# An antibody Fv against a streptococcal MGA domain

A tyrosine on a loop of the target met the antibody's light chain among leucine, phenylalanine and arginine side chains. The target was the M protein trans-acting positive regulator (MGA) HTH domain protein of Streptococcus ictaluri, possibly just one domain of it. Nothing was measured at the bench: structures were predicted, and each effect was judged from the modelled interface.

Target sequence: MKIDHLMTKDRSAQYQMMRSLHKVKNGLALKDLMTQLKLSKVTLIKYIDQLNHLFKDKEIVACLSSDEDSLYLEMSTYLSWTSIQSLLLEDSLSYQNE

Starting Fv: VH: EVQLVESGGGLMRPGGSLKLSCAASGFTFSDYDFSWVRQTPEKRLEWVAYIFSRNGNKYYADTEKGRFTISRDNAKNTLYLQLSSLKIEDTAMYYCVRLITDDVPTEYWGQGTSVTVSS VL: DIKMTQSPSSMYASLGERVTFTCKASQDVDDNVSWFQQRPGKSPKTLIYRADELLDGVPSRFSGSGSGQDYSLTISSLEYEDMGVYFCLQGRRLPFTFGGGTKLELK

Predicted starting complex, target first:
């Protein structure tokens, strides 16, 4: 995944989280995501909140939501995966150029 | 088969309210996102609202969003659009749209229900 | 709001011709463009989403392309049932916005 090498550490993890959720229909267990990404629950929740805030700020029709045990990604059907990649890359490049 | 039937349109005066319904059949209603799209007398298409299937999150074209409300009743297989504070510019044919899923890349549009706002 | 500009507003073509519709966005929409057909007297029908993804049941003579601000819908060989108005929609940012449409008439 060449694009995730151009991201900050946090955005690379968020990109991998989004990619994993995008591949499945019925969400992923929170514990499985924590294991796959090597994240604490606190960090996973932080990343979810950061992503939802980013979607709102950019007026993108997408959201992450969870129940007791699982995390789900909903994206409008008009929204392409390419735009998620671009969003996360663009934000990472701005951050790196402080 | 898949059917989407809009109803509840009519002739209204400015400032009035109207609730549109979209009765769905032939598929598992709760699995799908829905949208309302309208077509003006000048034949322009305007997106109105979007509702997600899982969490019911709602999005609107109108930045004030207080005039229109999209909702769904999964038990009745029905999508709604509440129109309030109607303006002449709201005159249009209103379409219910069942959006695609990755497994079912087919989109369905109803036949529409007509709303006319005039003084 | 992102403006979607379609020109010309109408065009004429003969059966069997290659026809291309264009849609220009006022800013990058990053492949978040869908294409719709409305045949005379009918509800709109979605042909393509996300720039180039053909929906099930749409004839293979339809294709989409483009990137950034510039998008196209192509009919490789025009058929009689293709008469109607073609619209584009951007889904990159709220509110979702349609182009004004291009009417296709047969010669």
């Amino acid at each position: 995944m060449k694009i995730d090498h151009l991201m900050t550490k946090d955005r690379s993890a968020q990109y991998q989280m989004m990619r994993s959720l995008h591949k499945v229909k019925n969400g992923l267990a929170l514990k499985d995501l924590m294991t796959q990404l090597k994240l604490s629950k606190v960090t996973l929740i932080k990343y979810i909140d950061q992503l939802n805030h980013l979607f709102k700020d950019k007026e993108i029709v997408a959201c992450l939501s969870s129940d007791e045990d699982s995390l789900y990604l909903e994206m409008s059907t008009y929204l392409s995966w390419t735009s998620i990649q671009s969003l996360l890359l663009e934000d990472s490049l701005s951050y790196q150029n402080e | 088969e898949v059917q989407l039937v809009e109803s509840g349109g009519g002739l209204m005066r400015p400032g009035g309210s109207l609730k549109l319904s979209c009765a769905a059949s032939g598929f598992t209603f709760s699995d799908y996102d829905f949208s309302w799209v309208r077509q003006t007398p000048e034949k322009r298409l305007e997106w109105v609202a979007y509702i997600f299937s899982r969490n019911g999150n709602k999005y609107y074209a109108d930045t004030e969003k207080g005039r229109f409300t999209i909702s769904r009743d999964n038990a009745k297989n029905t999508l709604y659009l509440q129109l309030s504070s109607l303006k002449i510019e709201d005159t249009a044919m209103y379409y219910c749209v069942r959006l695609i899923t990755d497994d079912v890349p087919t989109e369905y549009w109803g036949q529409g229900t007509s709303v006319t706002v005039s003084s | 709001d992102i403006k979607m500009t379609q020109s010309p507003s109408s065009m004429y073509a003969s059966l069997g011709e290659r026809v291309t519709f264009t849609c220009k966005a006022s800013q990058d929409v990053d492949d978040n463009v869908s294409w719709f057909q409305q045949r005379p007297g009918k509800s709109p029908k979605t042909l393509i989403y996300r720039a180039d993804e053909l929906l099930d049941g749409v004839p293979s003579r339809f294709s989409g392309s483009g990137s950034g601000q510039d998008y196209s819908l192509t009919i490789s060989s025009l058929e009689y049932e293709d008469m109607g108005v073609y619209f584009c929609l951007q889904g990159r940012r709220l509110p979702f916005t349609f182009g004004g449409g291009t009417k296709l008439e047969l010669k």

Numbering runs sequentially along each chain, without an antibody scheme. Antibody residues are marked heavy or light, and unmarked residues belong to the target. Each variant was compared with its parent, the best design up to that point.

At the start, heavy CDR-H2 covered the target's strands around Cys63 and Glu74. The light chain met the loop bearing Tyr78 and, through CDR-L3, Glu59 and Val61.

## Lysine in place of light Leu94

Lysine at this CDR-L3 position was predicted to be beneficial, and the variant became the parent. Leucine had rested against Glu59 and Val61, with a main-chain hydrogen bond to Glu59. Lysine kept all of this and added a salt bridge to Glu59. Its long stem could plausibly stand in for leucine while its tip answered the acid.

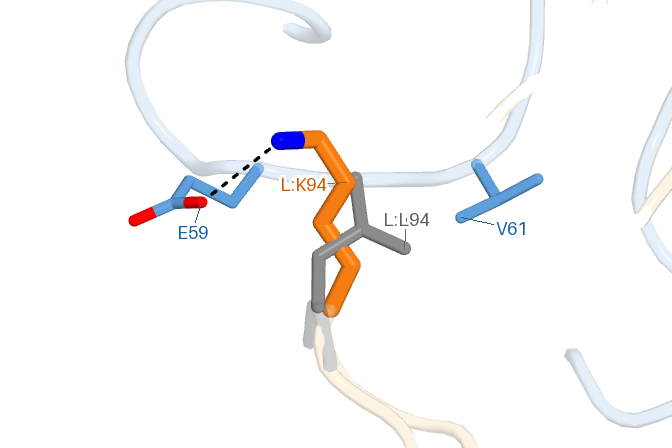
Lysine in place of light Leu94 beside Glu59 and Val61, with the old side chain gray, the new one orange and target residues blue. Throughout, dashed lines are the polar contacts of just the one model drawn; a bond that most other predictions lack is treated as absent in the text.

## Asparagine in place of heavy Tyr59, phenylalanine in place of light Leu89

Together these mutations were predicted to be neutral, and the parent stayed. The smaller asparagine still reached Val61, and phenylalanine lay against Tyr78 as leucine had. Heavy Phe52 lost Cys63 and light Asn32 lost a hydrogen bond to Ser80, at no evident net cost.

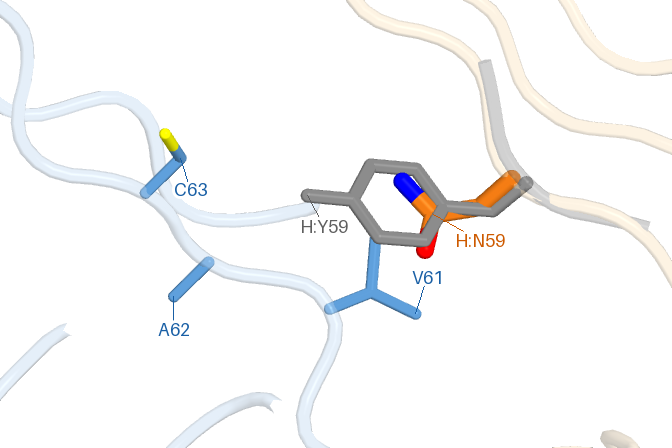
Asparagine in place of heavy Tyr59, with the target's Val61, Ala62 and Cys63.

## Valine in place of heavy Arg54

Valine in CDR-H2 left the modelled interaction about as strong and was not kept. It retained arginine's contact with Tyr72 and Glu74 but lost the main-chain hydrogen bond to Glu74. Heavy Asn57 gained bonds to Ser65 and Glu74, which may have compensated.

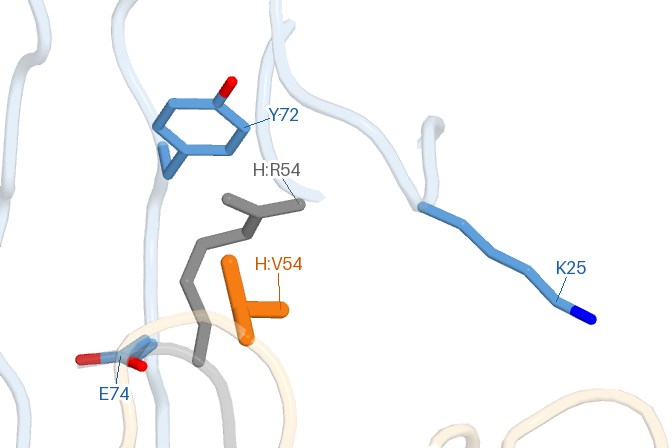
Valine in place of heavy Arg54, with the target's Lys25, Tyr72 and Glu74.

## Arginine in place of heavy Asn55, leucine in place of light Arg92

This pair was expected to enhance affinity, and both mutations passed into the parent. Heavy Asn55, bonded to Glu74 in the starting model, only grazed the target in the parent's. Arginine lay along Ser65 and Glu74, bonding to the Ser66 backbone and, through its own main chain, to Glu74. Light position 92 remained marginal, near Ile60 and Leu79, while light Asp30 gained a bond to Ser83. Neither mutation could be credited separately.

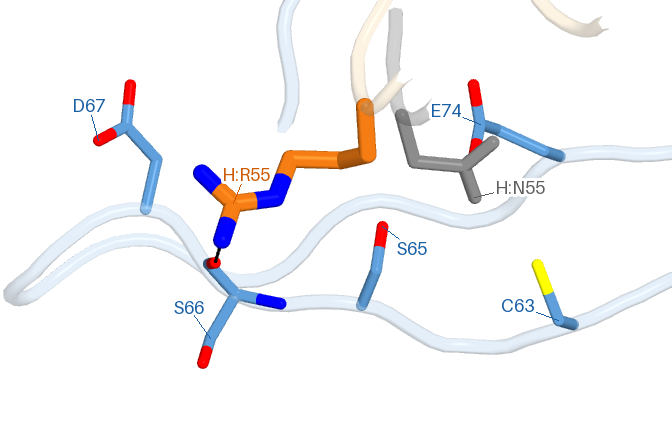
Arginine in place of heavy Asn55, with the target's Cys63, Ser65, Ser66, Asp67 and Glu74.

## Serine in place of heavy Arg55

With serine at the same position, the modelled interaction grew stronger, and this variant became the parent. Serine gave up Ser65 and Ser66 but hydrogen-bonded to Glu74 through both hydroxyl and main chain. Heavy Phe52 gained contact with Ala62 and Cys63. A small donor probably let the loop settle around the carboxylate better than arginine did.

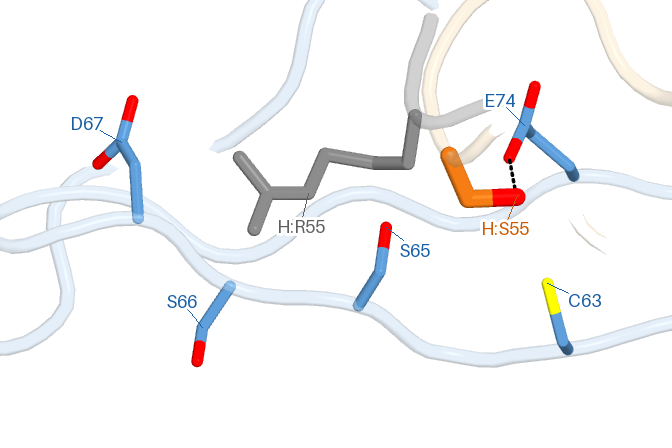
Serine in place of heavy Arg55, with the target's Cys63, Ser65, Ser66, Asp67 and Glu74.

## Glutamine in place of heavy Leu99

Glutamine in CDR-H3 was predicted to be harmless but was not adopted. Like leucine, it touched Thr77 and Tyr78, and it added a hydrogen bond to Thr77. That bond may only have repaid the cost of taking an amide out of water.

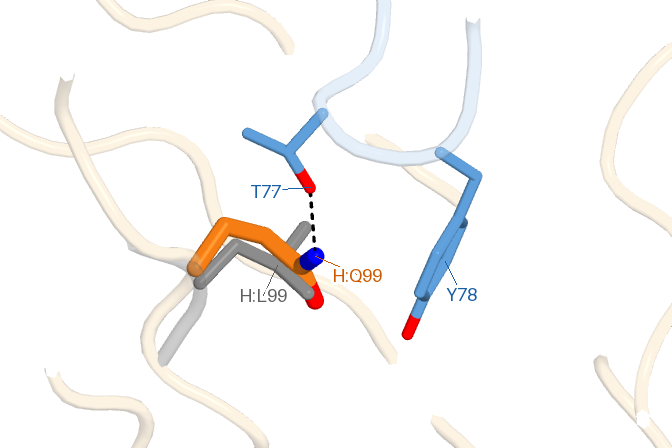
Glutamine in place of heavy Leu99, with the target's Thr77 and Tyr78.

## Arginine in place of light Lys94

Exchanging one base for the other ranked about the same, so lysine stayed. Arginine preserved the salt bridge and main-chain bond to Glu59 but lost Val61. The two bases appeared interchangeable here.

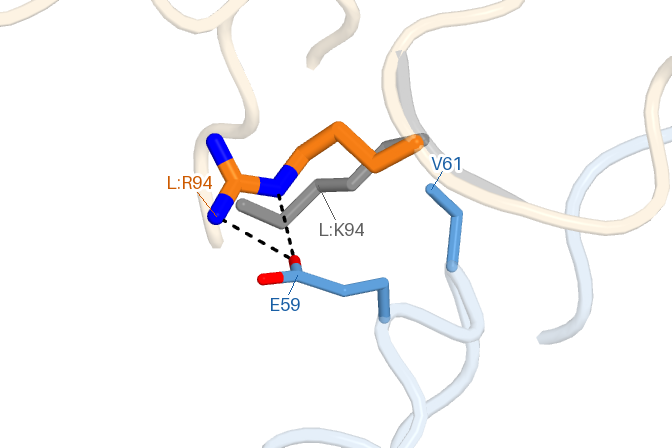
Arginine in place of light Lys94, with the target's Glu59 and Val61.

## Phenylalanine in place of heavy Tyr32, alanine in place of light Gly91

No change in affinity was expected from this pair, and neither mutation was retained. Heavy position 32, in CDR-H1, had no lasting target contact with either ring. Alanine's methyl group reached Tyr78, which glycine had only brushed, but light Asn32 lost a bond to Ser80.

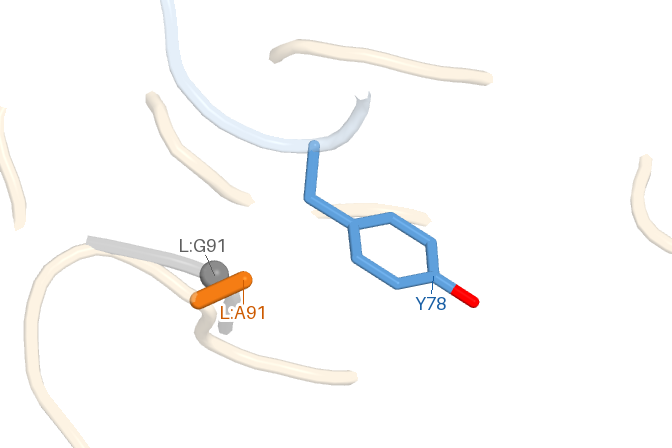
Alanine in place of light Gly91, with the target's Tyr78.

## Isoleucine in place of heavy Tyr59, isoleucine in place of light Leu92

The two isoleucines were predicted to be deleterious and were discarded. Local contacts hardly changed: heavy Ile59 still met Val61, and light Ile92 stayed peripheral. Elsewhere, heavy Phe52 lost Ala62, heavy Ser53 its main-chain bond to Glu74, and light Lys94 its salt bridge. Branching close to the backbone may have disturbed either loop, but the mutations were not tested apart.

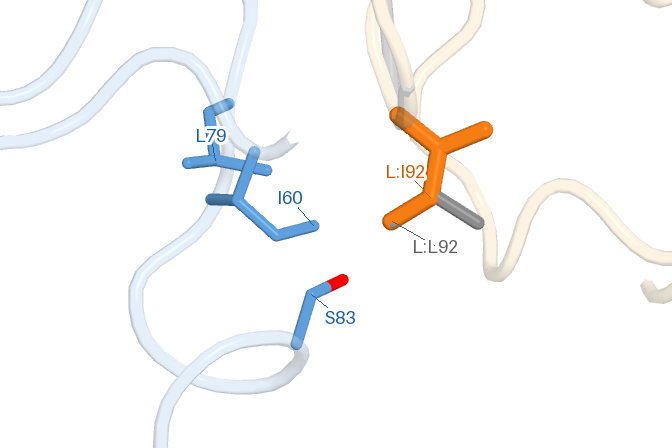
Isoleucine in place of light Leu92, with the target's Ile60, Leu79 and Ser83.

## Tyrosine in place of heavy Asp102, glutamate in place of light Asp30

This variant ranked level with the parent and did not replace it. In CDR-H3, tyrosine traded aspartate's salt bridge with Lys25 for side-chain contact and a bond to that residue's backbone. In CDR-L1, the longer acid kept the bond to Ser83. Lys25 apparently did not require a charged partner at this position.

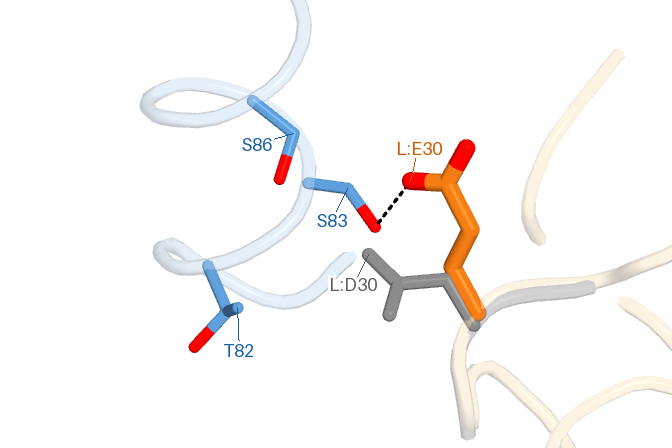
Glutamate in place of light Asp30, with the target's Thr82, Ser83 and Ser86.

## Serine in place of heavy Phe52, glutamate in place of heavy Ile100

These mutations were expected to reduce affinity sharply, and the parent stood. Phenylalanine had spread across Val61 to Cys63 and Glu74 to Ser76, whereas serine offered only a hydrogen bond to Glu74. Glutamate exchanged isoleucine's nonpolar contact with Thr77 for a main-chain bond. Lost hydrophobic cover was a likely cause, though either mutation could have contributed.

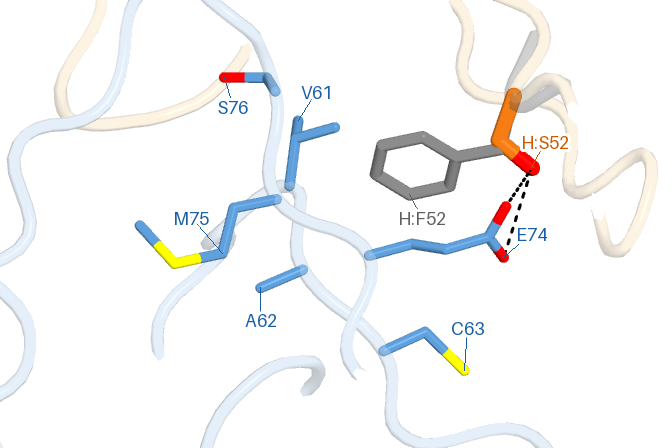
Serine in place of heavy Phe52, with the target's Val61 to Cys63 and Glu74 to Ser76.

## Phenylalanine in place of heavy Arg54

An aromatic ring here was predicted to be neutral and was not kept. It preserved the contacts with Tyr72 and Glu74, including the main-chain bond, and also reached Ser65. Since valine had been tolerated too, arginine's charge seemed dispensable despite the neighboring acid.

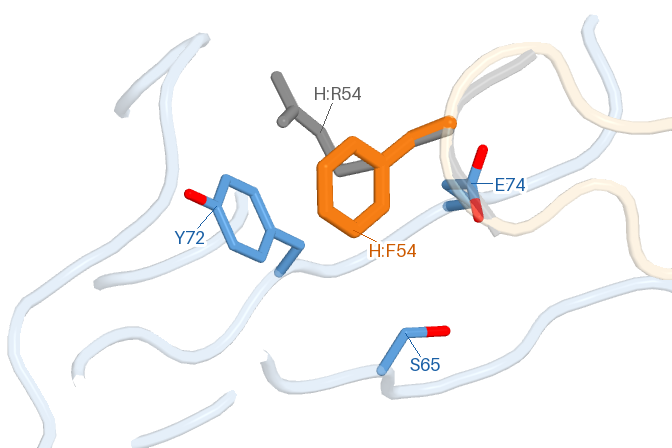
Phenylalanine in place of heavy Arg54, with the target's Ser65, Tyr72 and Glu74.

## Serine in place of light Asn32

Shortening this CDR-L1 side chain made the modelled interaction neither stronger nor weaker, and asparagine remained. Serine lost Leu79 but maintained the hydrogen bonds to Ser80 and Ser83, so a hydroxyl seemed sufficient for this polar patch.

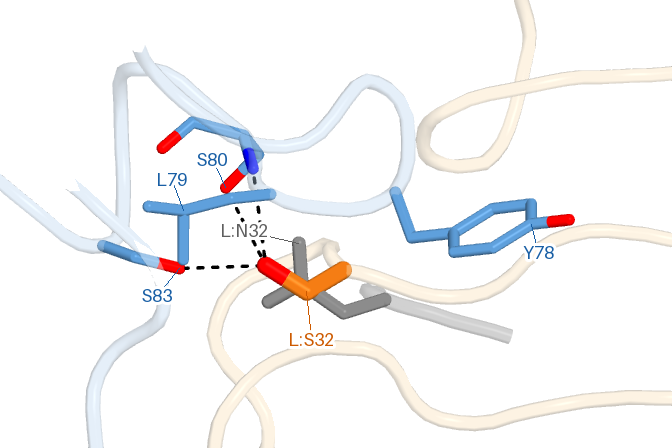
Serine in place of light Asn32, with the target's Tyr78, Leu79, Ser80 and Ser83.

## Aspartate in place of light Asn32, arginine in place of light Tyr49

The two new charges were predicted to be harmless together but were not carried forward. Aspartate reproduced asparagine's contacts with Leu79, Ser80 and Ser83. At the framework position, arginine gave up tyrosine's close fit against Thr77 and Tyr78, while bonding to both the side chain and backbone of Thr77. Polar contact may have offset the missing ring.

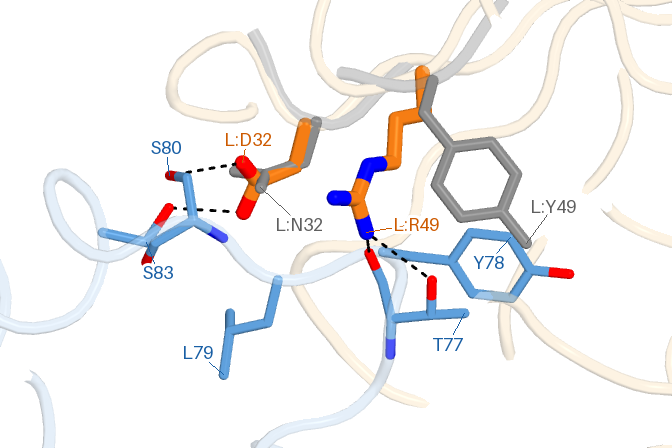
Aspartate in place of light Asn32 and arginine in place of light Tyr49, with the target's Thr77 to Ser80 and Ser83.

## Leucine in place of light Lys94

Restoring the original leucine ranked about the same, and the parent kept lysine. The salt bridge disappeared, while the main-chain bond to Glu59 and contact with Glu59 and Val61 persisted. The earlier predicted benefit of lysine was thus not evident in this background, a difference the contacts did not explain.

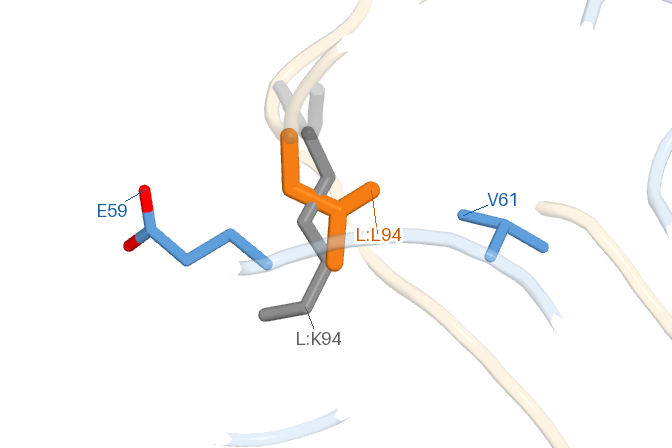
Leucine in place of light Lys94, with the target's Glu59 and Val61.

## Valine in place of light Gly91

Valine in CDR-L3 was predicted to be neutral, leaving the parent unchanged. Unlike glycine, it pressed against Tyr78, and heavy Ile100 also engaged that residue. However, heavy Tyr50 lost its bond to Thr77, heavy Phe52 lost Ser76 and light Asn32 lost Leu79. The added bulk seemed merely to redistribute contact.

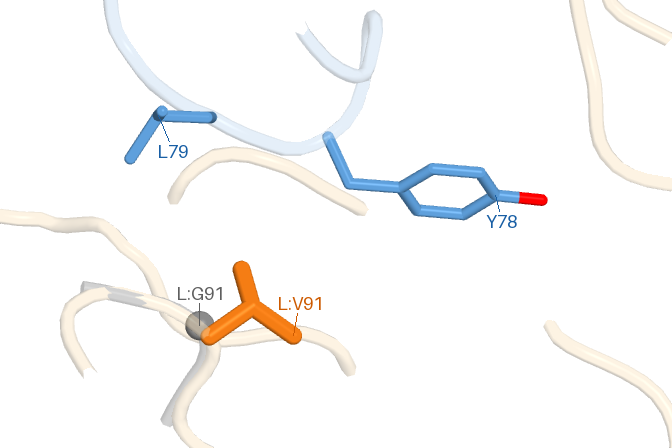
Valine in place of light Gly91, with the target's Tyr78 and Leu79.

## Leucine in place of heavy Phe52

Leucine was expected to leave affinity essentially unchanged and was not adopted. Of the broad patch under phenylalanine, it touched only Glu74, while heavy Tyr50 gained Tyr78. The full footprint of the ring was therefore not needed in the prediction, and a sizeable nonpolar side chain may have been enough.

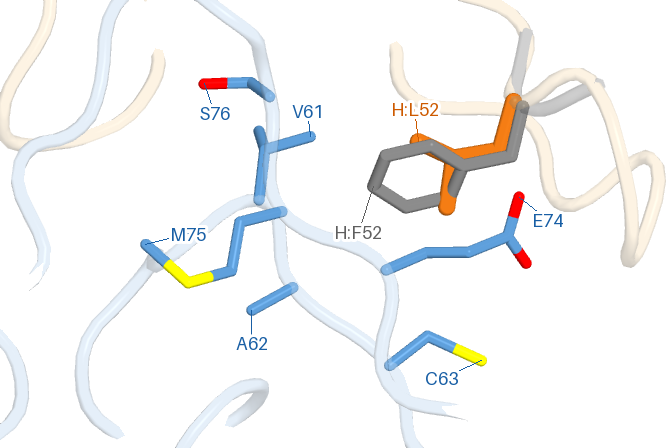
Leucine in place of heavy Phe52, with the target's Val61 to Cys63 and Glu74 to Ser76.

## Tryptophan in place of heavy Tyr50, serine in place of heavy Phe52

This CDR-H2 pair ranked far worse and was rejected. Tryptophan touched Val61 and Ser76 but lacked tyrosine's hydrogen bond to the Thr77 backbone. Serine again met only Glu74, and light Lys94 lost its salt bridge. Both large predicted losses shared serine at heavy position 52, which cast suspicion on it, although it was never tested alone.

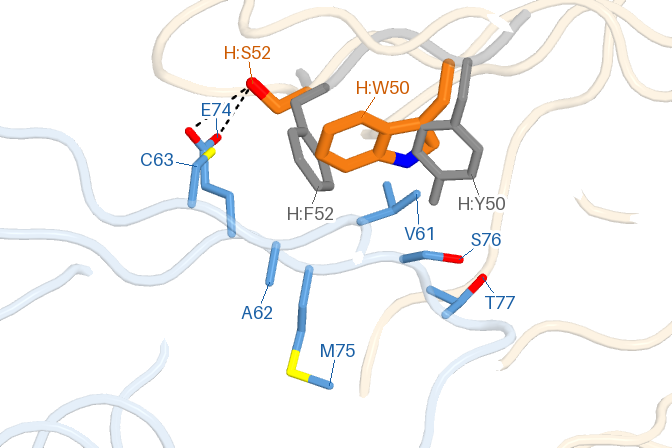
Tryptophan in place of heavy Tyr50 and serine in place of heavy Phe52, with the target's Val61 to Cys63 and Glu74 to Thr77.

## The resulting Fv and its site

The best design carried serine in place of heavy Asn55, leucine in place of light Arg92 and lysine in place of light Leu94. It ranked far better than the start, with a confidently predicted interface.

Final Fv: VH: EVQLVESGGGLMRPGGSLKLSCAASGFTFSDYDFSWVRQTPEKRLEWVAYIFSRSGNKYYADTEKGRFTISRDNAKNTLYLQLSSLKIEDTAMYYCVRLITDDVPTEYWGQGTSVTVSS VL: DIKMTQSPSSMYASLGERVTFTCKASQDVDDNVSWFQQRPGKSPKTLIYRADELLDGVPSRFSGSGSGQDYSLTISSLEYEDMGVYFCLQGLRKPFTFGGGTKLELK

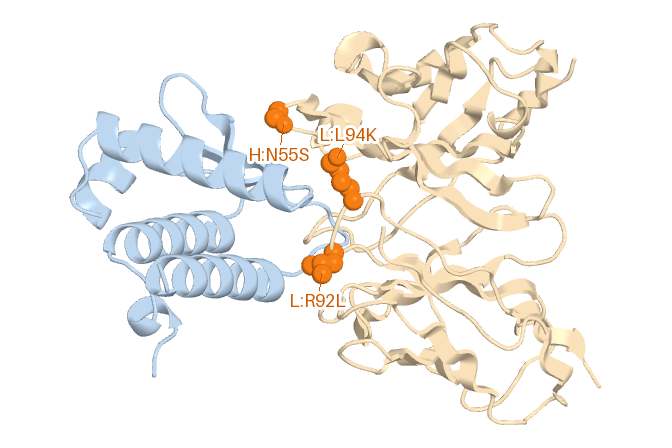
The whole final complex, with the target pale blue, the binder pale orange and the side chains that differ from the start as orange spheres.

The predictions favored a substantial nonpolar residue, phenylalanine or leucine, at heavy position 52 over the target's strands. Beside it, Glu74 accepted main-chain hydrogen bonds from heavy positions 53 to 55, with serine preferred to arginine at 55 and considerable freedom at 54.

Thr77 and Tyr78 were held by both chains, including heavy Tyr50 and Leu99 and light Tyr49, Leu89 and Phe96, and extra bulk at light position 91 brought no predicted gain. Ser80 and Ser83 suited a small hydrogen-bonding residue at light position 32. Glu59 paired with the main chain of light position 94, where a long side chain fitted and a positive charge was predicted to help in only one background.

The models argued against serine at heavy position 52, at least alongside heavy Glu100 or Trp50, and against paired isoleucines at heavy 59 and light 92. They favored preserving the nonpolar cover and the bonds around Glu74, while an added contact alone was seldom enough to improve the ranking.